Edits to a minibinder against a Bacillota (2Fe-2S) ferredoxin domain-containing protein

Target sequence: MLVIKVCVGSSCHLRGAYGVINKIKDLLAKKELEGKVKLEACFCQNNCHEAVNITVGDEVVSGVTPDNVVQRLAVYLQEIE

Starting binder: HFSYRYIIRAYRRLVRRIRRRLRRKGYPELYRQLDQQVRAVEEGGPEAIKDFLIELFLLLLIVNDDEEEEEEEEEEAEEMFEFFESQ

Computed backbone of the complex, before any changes:
Amino acid sequence: MLVIKVCVGSSCHLRGAYGVINKIKDLLAKKELEGKVKLEACFCQNNCHEAVNITVGDEVVSGVTPDNVVQRLAVYLQEIE
Amino acid sequence: HFSYRYIIRAYRRLVRRIRRRLRRKGYPELYRQLDQQVRAVEEGGPEAIKDFLIELFLLLLIVNDDEEEEEEEEEEAEEMFEFFESQ
């Protein structure tokens, strides 16, 4: 089970985080990975930038946007498909 | 502008719903994080609570998996979003 955590704390841009969350949900549904990937939230991110921080397994992936999230996740999802 | 009482009532309602969902769905780490954040935010006063409501909306998008609860939470989220846009 791969866990993807999305930072929803005060350091996140509201519209960016909303878009990233929805893109991840759509991607997991399209690839039928909902049983292999768990999406979670976390509050403990302190980066105040225009982009979203996520954690994939134990690795922090910063600078995530709705436009790049599918590409940024592709390498991790290849390993579990 | 929304009144302070409205914001506090909305906040308490949302927190109660999230706590119930986290317990029901088995999110123990996130439940723990939420408790820590609630305590910290309440010490920060009403402006901290207003910002936190937006963060709680995002959390619900992640943990929501019930169609009926989703519709209700979407309506609350739209209300909070309109409040945020009016600031």

The site on the ferredoxin domain comprised a helical face (L14, R15, A17, Y18, I21, N22, K25), strand residues (K5, V6, K38 to C42) and loop residues V8 and F43. The starting binder met it mainly through helices 2 and 3. All structures and outcomes here were computed, and none was tested experimentally. Each variant was built from and compared with the incumbent, the best design up to that point. Edits always name binder residues.

Variant 1. F52L, L56Q and F57L altered helix 3, where F52 lay against target F43, F57 lay against target Y18, and L56 had no regular partner. The set was expected to hurt greatly. No reliable binding arrangement emerged. Lost aromatic packing, or a polar glutamine weakening the binder's fold, may have contributed.

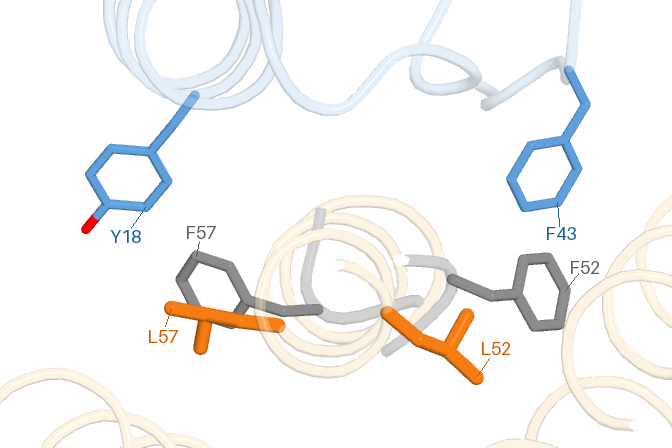
F52L and F57L with target Y18 and F43; in close-ups, old side chains are gray, new ones orange and target residues blue. Here and below, any dashes link polar atoms that lie close in one sampled model; the text follows the consensus of the predictions, so the two can differ.

Variant 2. Q33E changed a helix 2 residue hydrogen-bonded to the backbone of target F43, and F81L a helix 4 residue that grazed target L14. The pair was expected to make little difference, and the incumbent stayed. E33 rested against target F43 without the hydrogen bond, while L81 had no lasting contact. Neither original interaction seemed essential in this design.

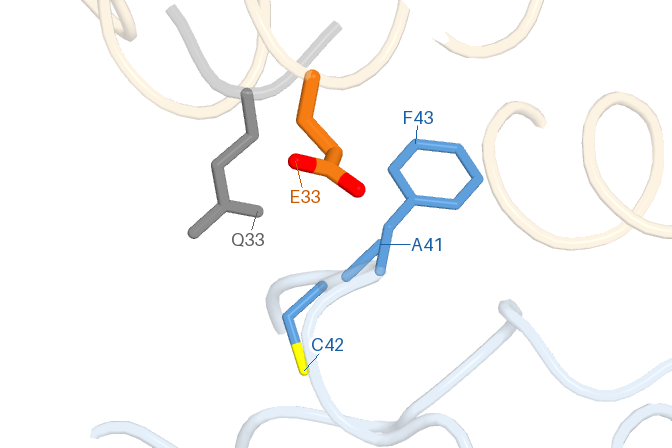
Q33E with target A41, C42 and F43.

Variant 3. E55Q, F57I and E73L replaced a glutamate against target V8 and G9, the ring against target Y18, and a helix 4 residue outside the interface. Together they were expected to help, and all were kept. Q55 added contact with target L14 and a hydrogen bond to the target G9 backbone, which a neutral amide can donate and a carboxylate cannot. Neither I57 nor L73 engaged the target, but helix 4 now did: binder A77 and E78 reached target Y18, and binder E70 paired with target K25. Removing the ring may have made room for that helix.

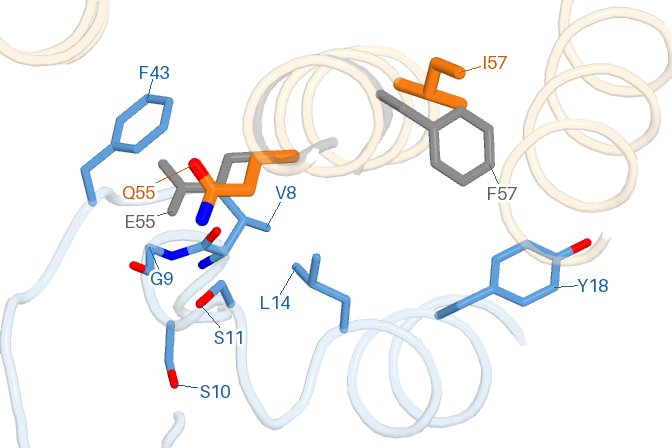
E55Q and F57I with target V8, G9, L14, Y18 and nearby residues.

Variant 4. Q55T, I62K and A77W changed the glutamine beside target V8, G9 and L14, the isoleucine against target I21 and L39 to A41, and the alanine against target Y18. A large loss was expected. The complex could not be modelled with confidence. Lysine plausibly put a charge into a largely nonpolar contact, and tryptophan may have overfilled an alanine-sized space.

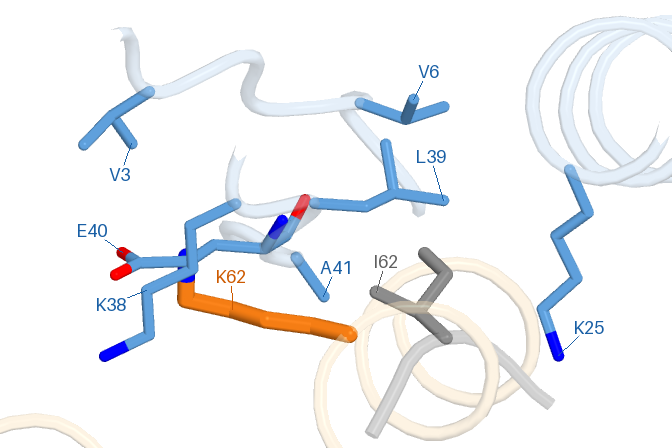
I62K, laid onto the earlier design's pose, with target V6, L39, E40, A41 and their surroundings.

Variant 5. Q55P replaced that same glutamine, and L59V shortened a helix 3 leucine touching target F43. These edits were expected to help and entered the incumbent. P55 sat against target S10 and L14, V59 touched target A41 as well as F43, and binder L58 regained a contact with target V8 lost in variant 3. The hydrogen bond to target G9 was thus dispensable, and compact side chains may have let the helix seat better.

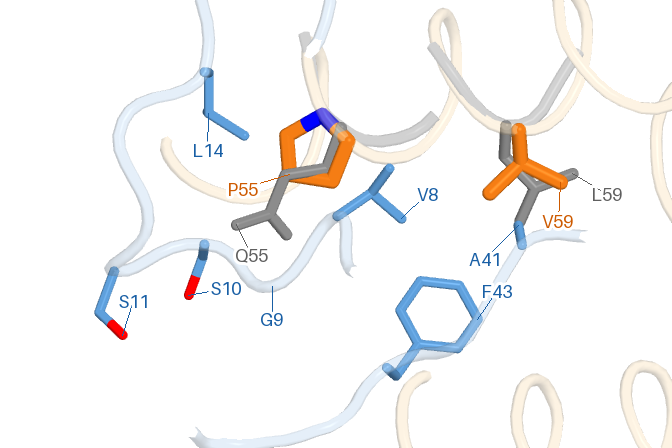
Q55P and L59V with target V8, S10, L14, A41, F43 and nearby residues.

Variant 6. I8L lay in helix 1, outside the interface, while E74Q changed a helix 4 residue that only brushed target Y18 and N22. The combination was expected to help and was carried forward. Q74 hydrogen-bonded to both residues and packed against the tyrosine, and binder G26 and N64 gained backbone hydrogen bonds to target K38 and K25, respectively. An amide, both donor and acceptor, probably suited this uncharged polar patch, although an indirect effect of L8 could not be excluded.

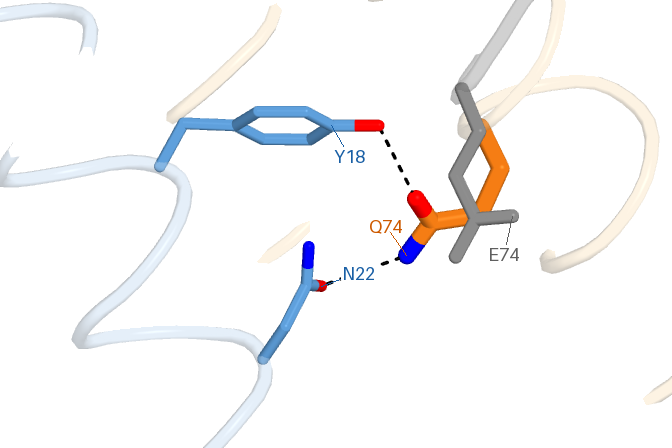
E74Q with target Y18 and N22.

Variant 7. E70A and E85N removed helix 4 glutamates that formed salt bridges with target K25 and R15, respectively. This was expected to hurt badly. A70 lost touch with the target, N85 scarcely reached R15, and binder Q74 came away from target Y18. The charge pairs probably helped hold helix 4 along the target helix.

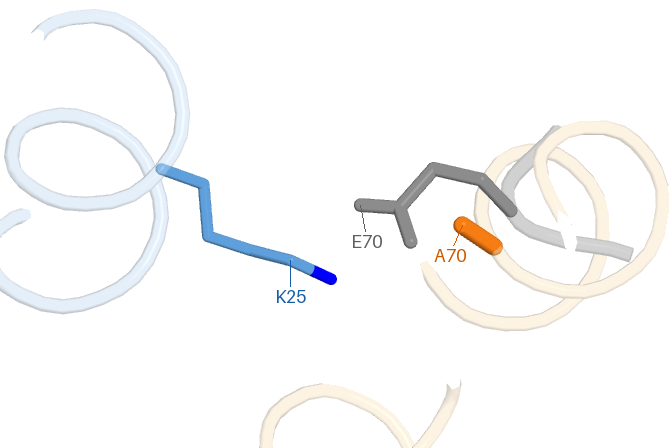
E70A with target K25.

Variant 8. L30G removed a helix 2 side chain covering target E40, A41 and F43, and P55M replaced the proline against target L14. The expected harm was large. G30 made no regular contact, M55 turned to target V8 and F43, and binder L34 left F43. Glycine offers no side chain for packing and favors helices poorly, so helix 2 may have loosened.

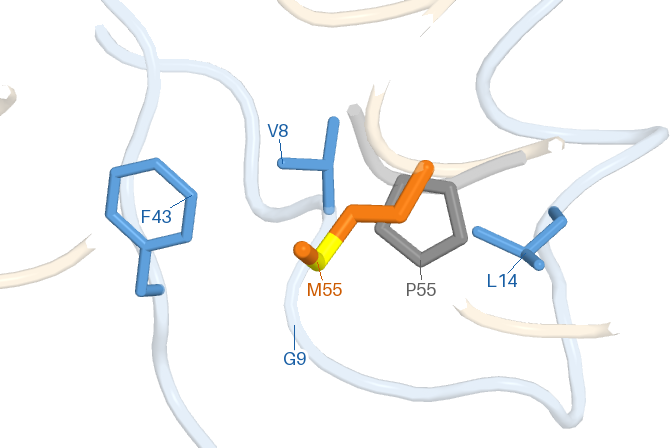
P55M with target V8, G9, L14 and F43.

Variant 9. Y27M, L30W and L61F changed a loop tyrosine against target K38 and E40, the leucine over target E40, A41 and F43, and a helix 3 leucine against target Y18. They were expected to hurt substantially. M27 disengaged and W30 no longer reached target F43. F61 kept the leucine's contacts, including its backbone hydrogen bond to target K25, but binder Q74 lost target Y18. The larger rings may have disturbed neighboring packing.

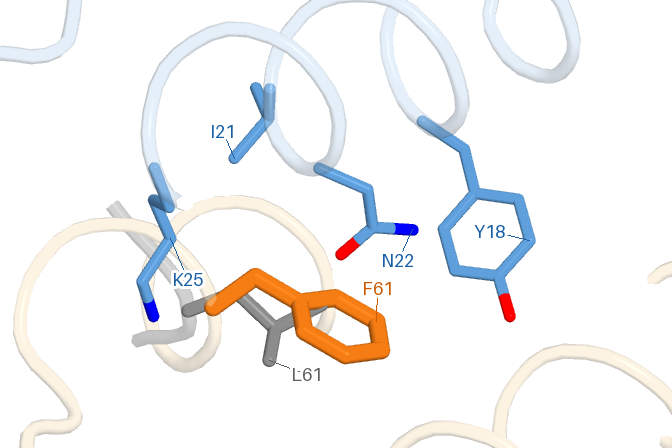
L61F with target Y18, I21, N22 and K25.

Variant 10. L30Y again altered the leucine over target E40, A41 and F43, while E70K and E78I replaced the salt-bridge partners of target K25 and R15. E78 also hydrogen-bonded to target Y18. Severe harm was expected, and no dependable complex was obtained. Removing both acids and placing a lysine near target K25 probably spoiled the charge match, though the bulkier Y30 could also have mattered.

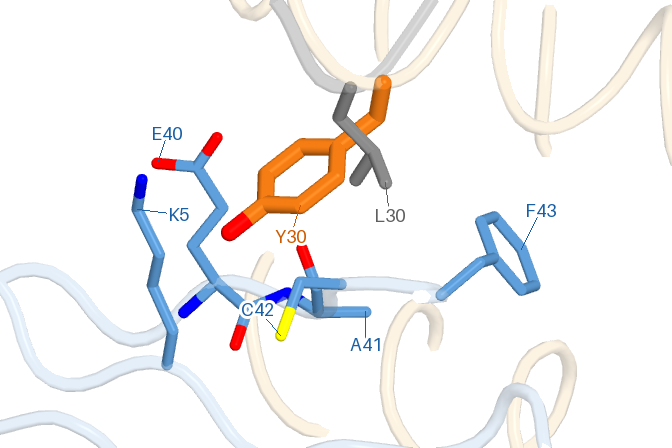
L30Y, laid onto the earlier design's pose, with target K5 and E40 to F43.

Variant 11. Q33I, L61E and F81I replaced the glutamine bonded to the target F43 backbone, the leucine against target Y18, and a ring that by now covered target L14, R15 and Y18. The variant was expected to hurt considerably. E61 gained a hydrogen bond to target Y18 and a salt bridge with target K25, but I33 only packed against target F43 and I81 retained just target L14. The new polar bonds may not have repaid the lost packing and the cost of partly burying a charge.

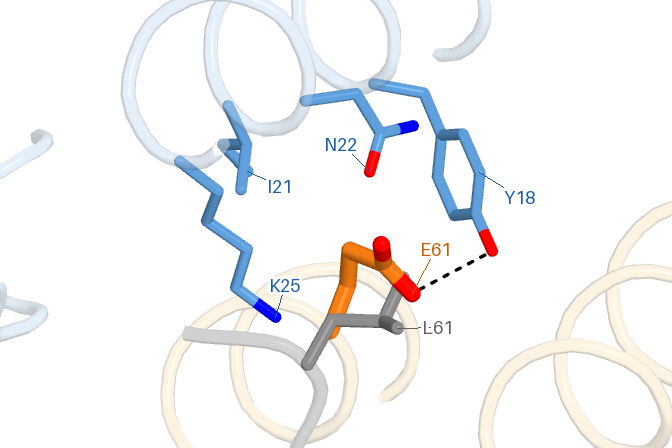
L61E with target Y18, I21, N22 and K25.

Variant 12. N64E changed a loop residue whose backbone bonded to target K25, and E85S shortened an acid paired with target R15. The edits were expected to hurt. E64 made no steady contact, S85 offered R15 only a hydrogen bond, and binder E70 lost its salt bridge with target K25. Weaker charge pairing was a plausible cause.

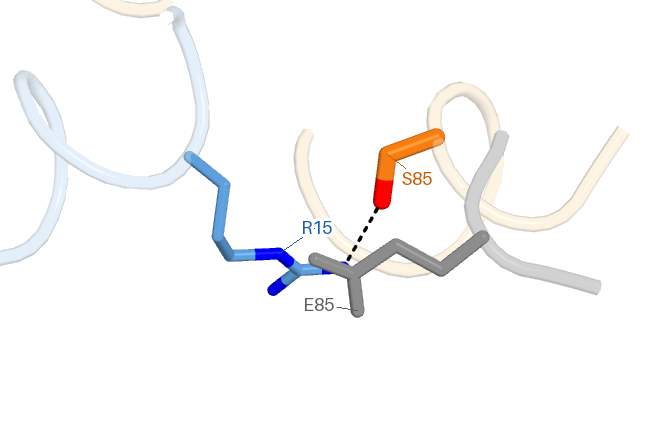
E85S with target R15, the old binder laid onto the new pose.

Variant 13. Q33L and Q37L replaced helix 2 glutamines, the first bonded to the backbone of target F43 and the second packed against that residue. A marked loss was expected. L37 kept its contact, L33 barely reached F43, and binder F52 separated from it. Because variant 2 tolerated losing the hydrogen bond, a preference for polar side chains at this edge seemed the likelier explanation.

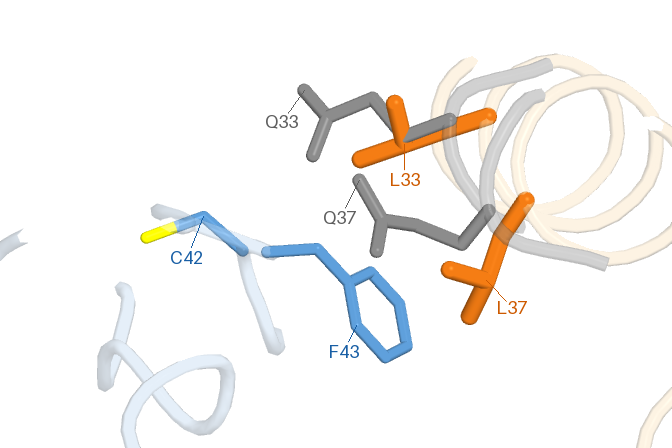
Q33L and Q37L with target C42 and F43.

Variant 14. L58F and L61N changed helix 3 leucines, the first against target V8, Y18 and I21 and the second against target Y18. Both together were expected to hurt greatly. F58 added contact with target A17, and N61 hydrogen-bonded to target N22 and K25, yet binder P55 left target L14 and the backbone bonds from binder G26 and N64 disappeared. A poorer fit may have shifted the binder despite the local gains.

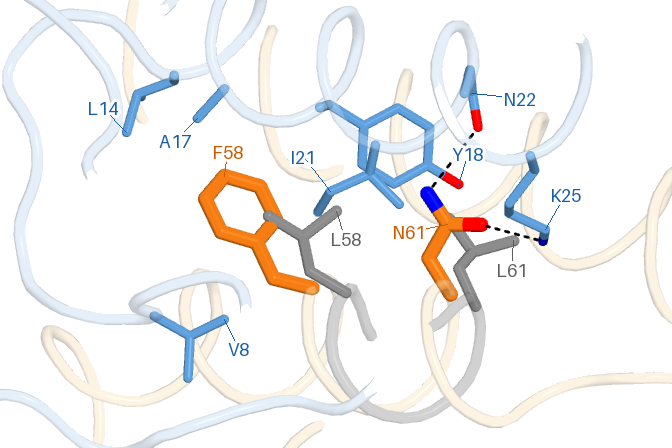
L58F and L61N with target V8, A17, Y18, I21, N22, K25 and neighboring L14.

Variant 15. L58H replaced the leucine against target V8, Y18 and I21, and E70R reversed the charge facing target K25. The change was expected to be very damaging. H58 bonded to the backbone of target L14, and R70 found target N22 and D26, but binder Q74 and E78 lost their hydrogen bonds to target Y18. A polar ring probably suited the nonpolar patch poorly, and arginine may have displaced helix 4.

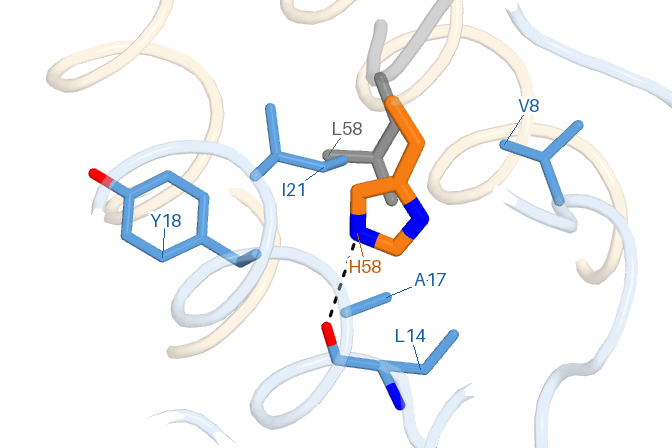
L58H with target V8, L14, A17, Y18 and I21.

Variant 16. L30F and L58I changed the leucine over target E40, A41 and F43 and the leucine against target V8, Y18 and I21. This pair was expected to hurt. F30 lost target E40, while I58 touched target V8 and L14 but neither Y18 nor I21. Both remained hydrophobic, suggesting that shape mattered as well.

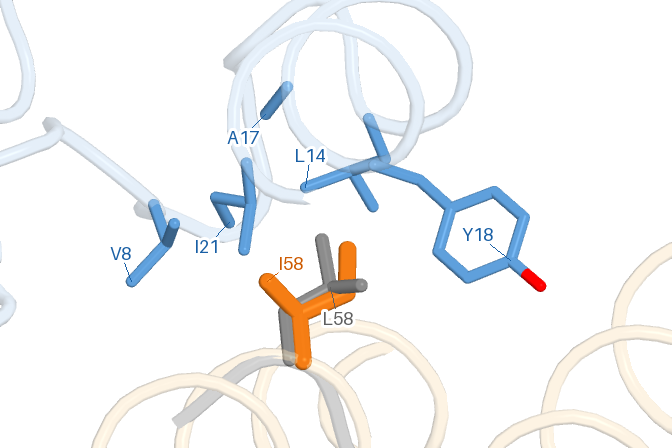
L58I with target V8, L14, A17, Y18 and I21.

The best design overall was variant 6, carrying I8L, E55P, F57I, L59V, E73L and E74Q. It was predicted to be far better than the start, with a confidently modelled interface.

Final binder: HFSYRYILRAYRRLVRRIRRRLRRKGYPELYRQLDQQVRAVEEGGPEAIKDFLIPLILVLLIVNDDEEEEEELQEEAEEMFEFFESQ

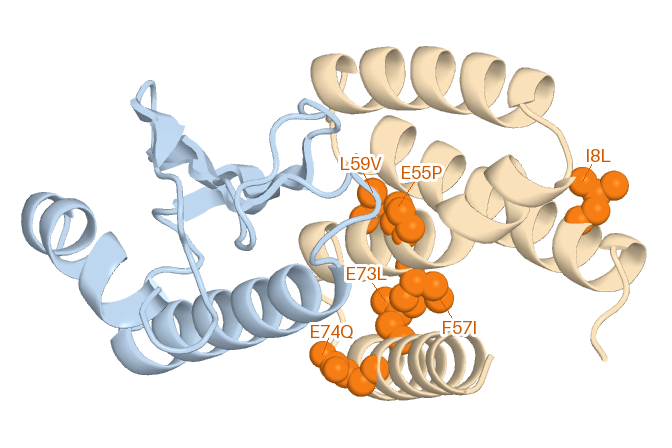
The final complex, with the target pale blue, the binder pale orange and side chains differing from the start as orange spheres.

For this target, the predictions favored a closely fitted nonpolar center: binder L30, V59 and I62 over the strand around target A41, L34 and F52 against target F43, and compact P55 with L58 and L61 across target V8, L14, Y18 and I21. Binder Y27 covered target K38 and E40, and polar residues were preferred at binder positions 33 and 37. On helix 4, the favored arrangement placed an amide at 74 beside target Y18 and N22, small A77 and aromatic F81 against target Y18, and acids at 70, 78 and 85 facing target K25 and R15.

The predictions disfavored glycine or aromatic rings at binder position 30, reshaping L58, polar or charged replacements at 58, 61 and 62, and removing or reversing those helix 4 acids. Since edits always came in groups, these preferences remained inferences. New local hydrogen bonds did not rescue variants that lost established contacts elsewhere.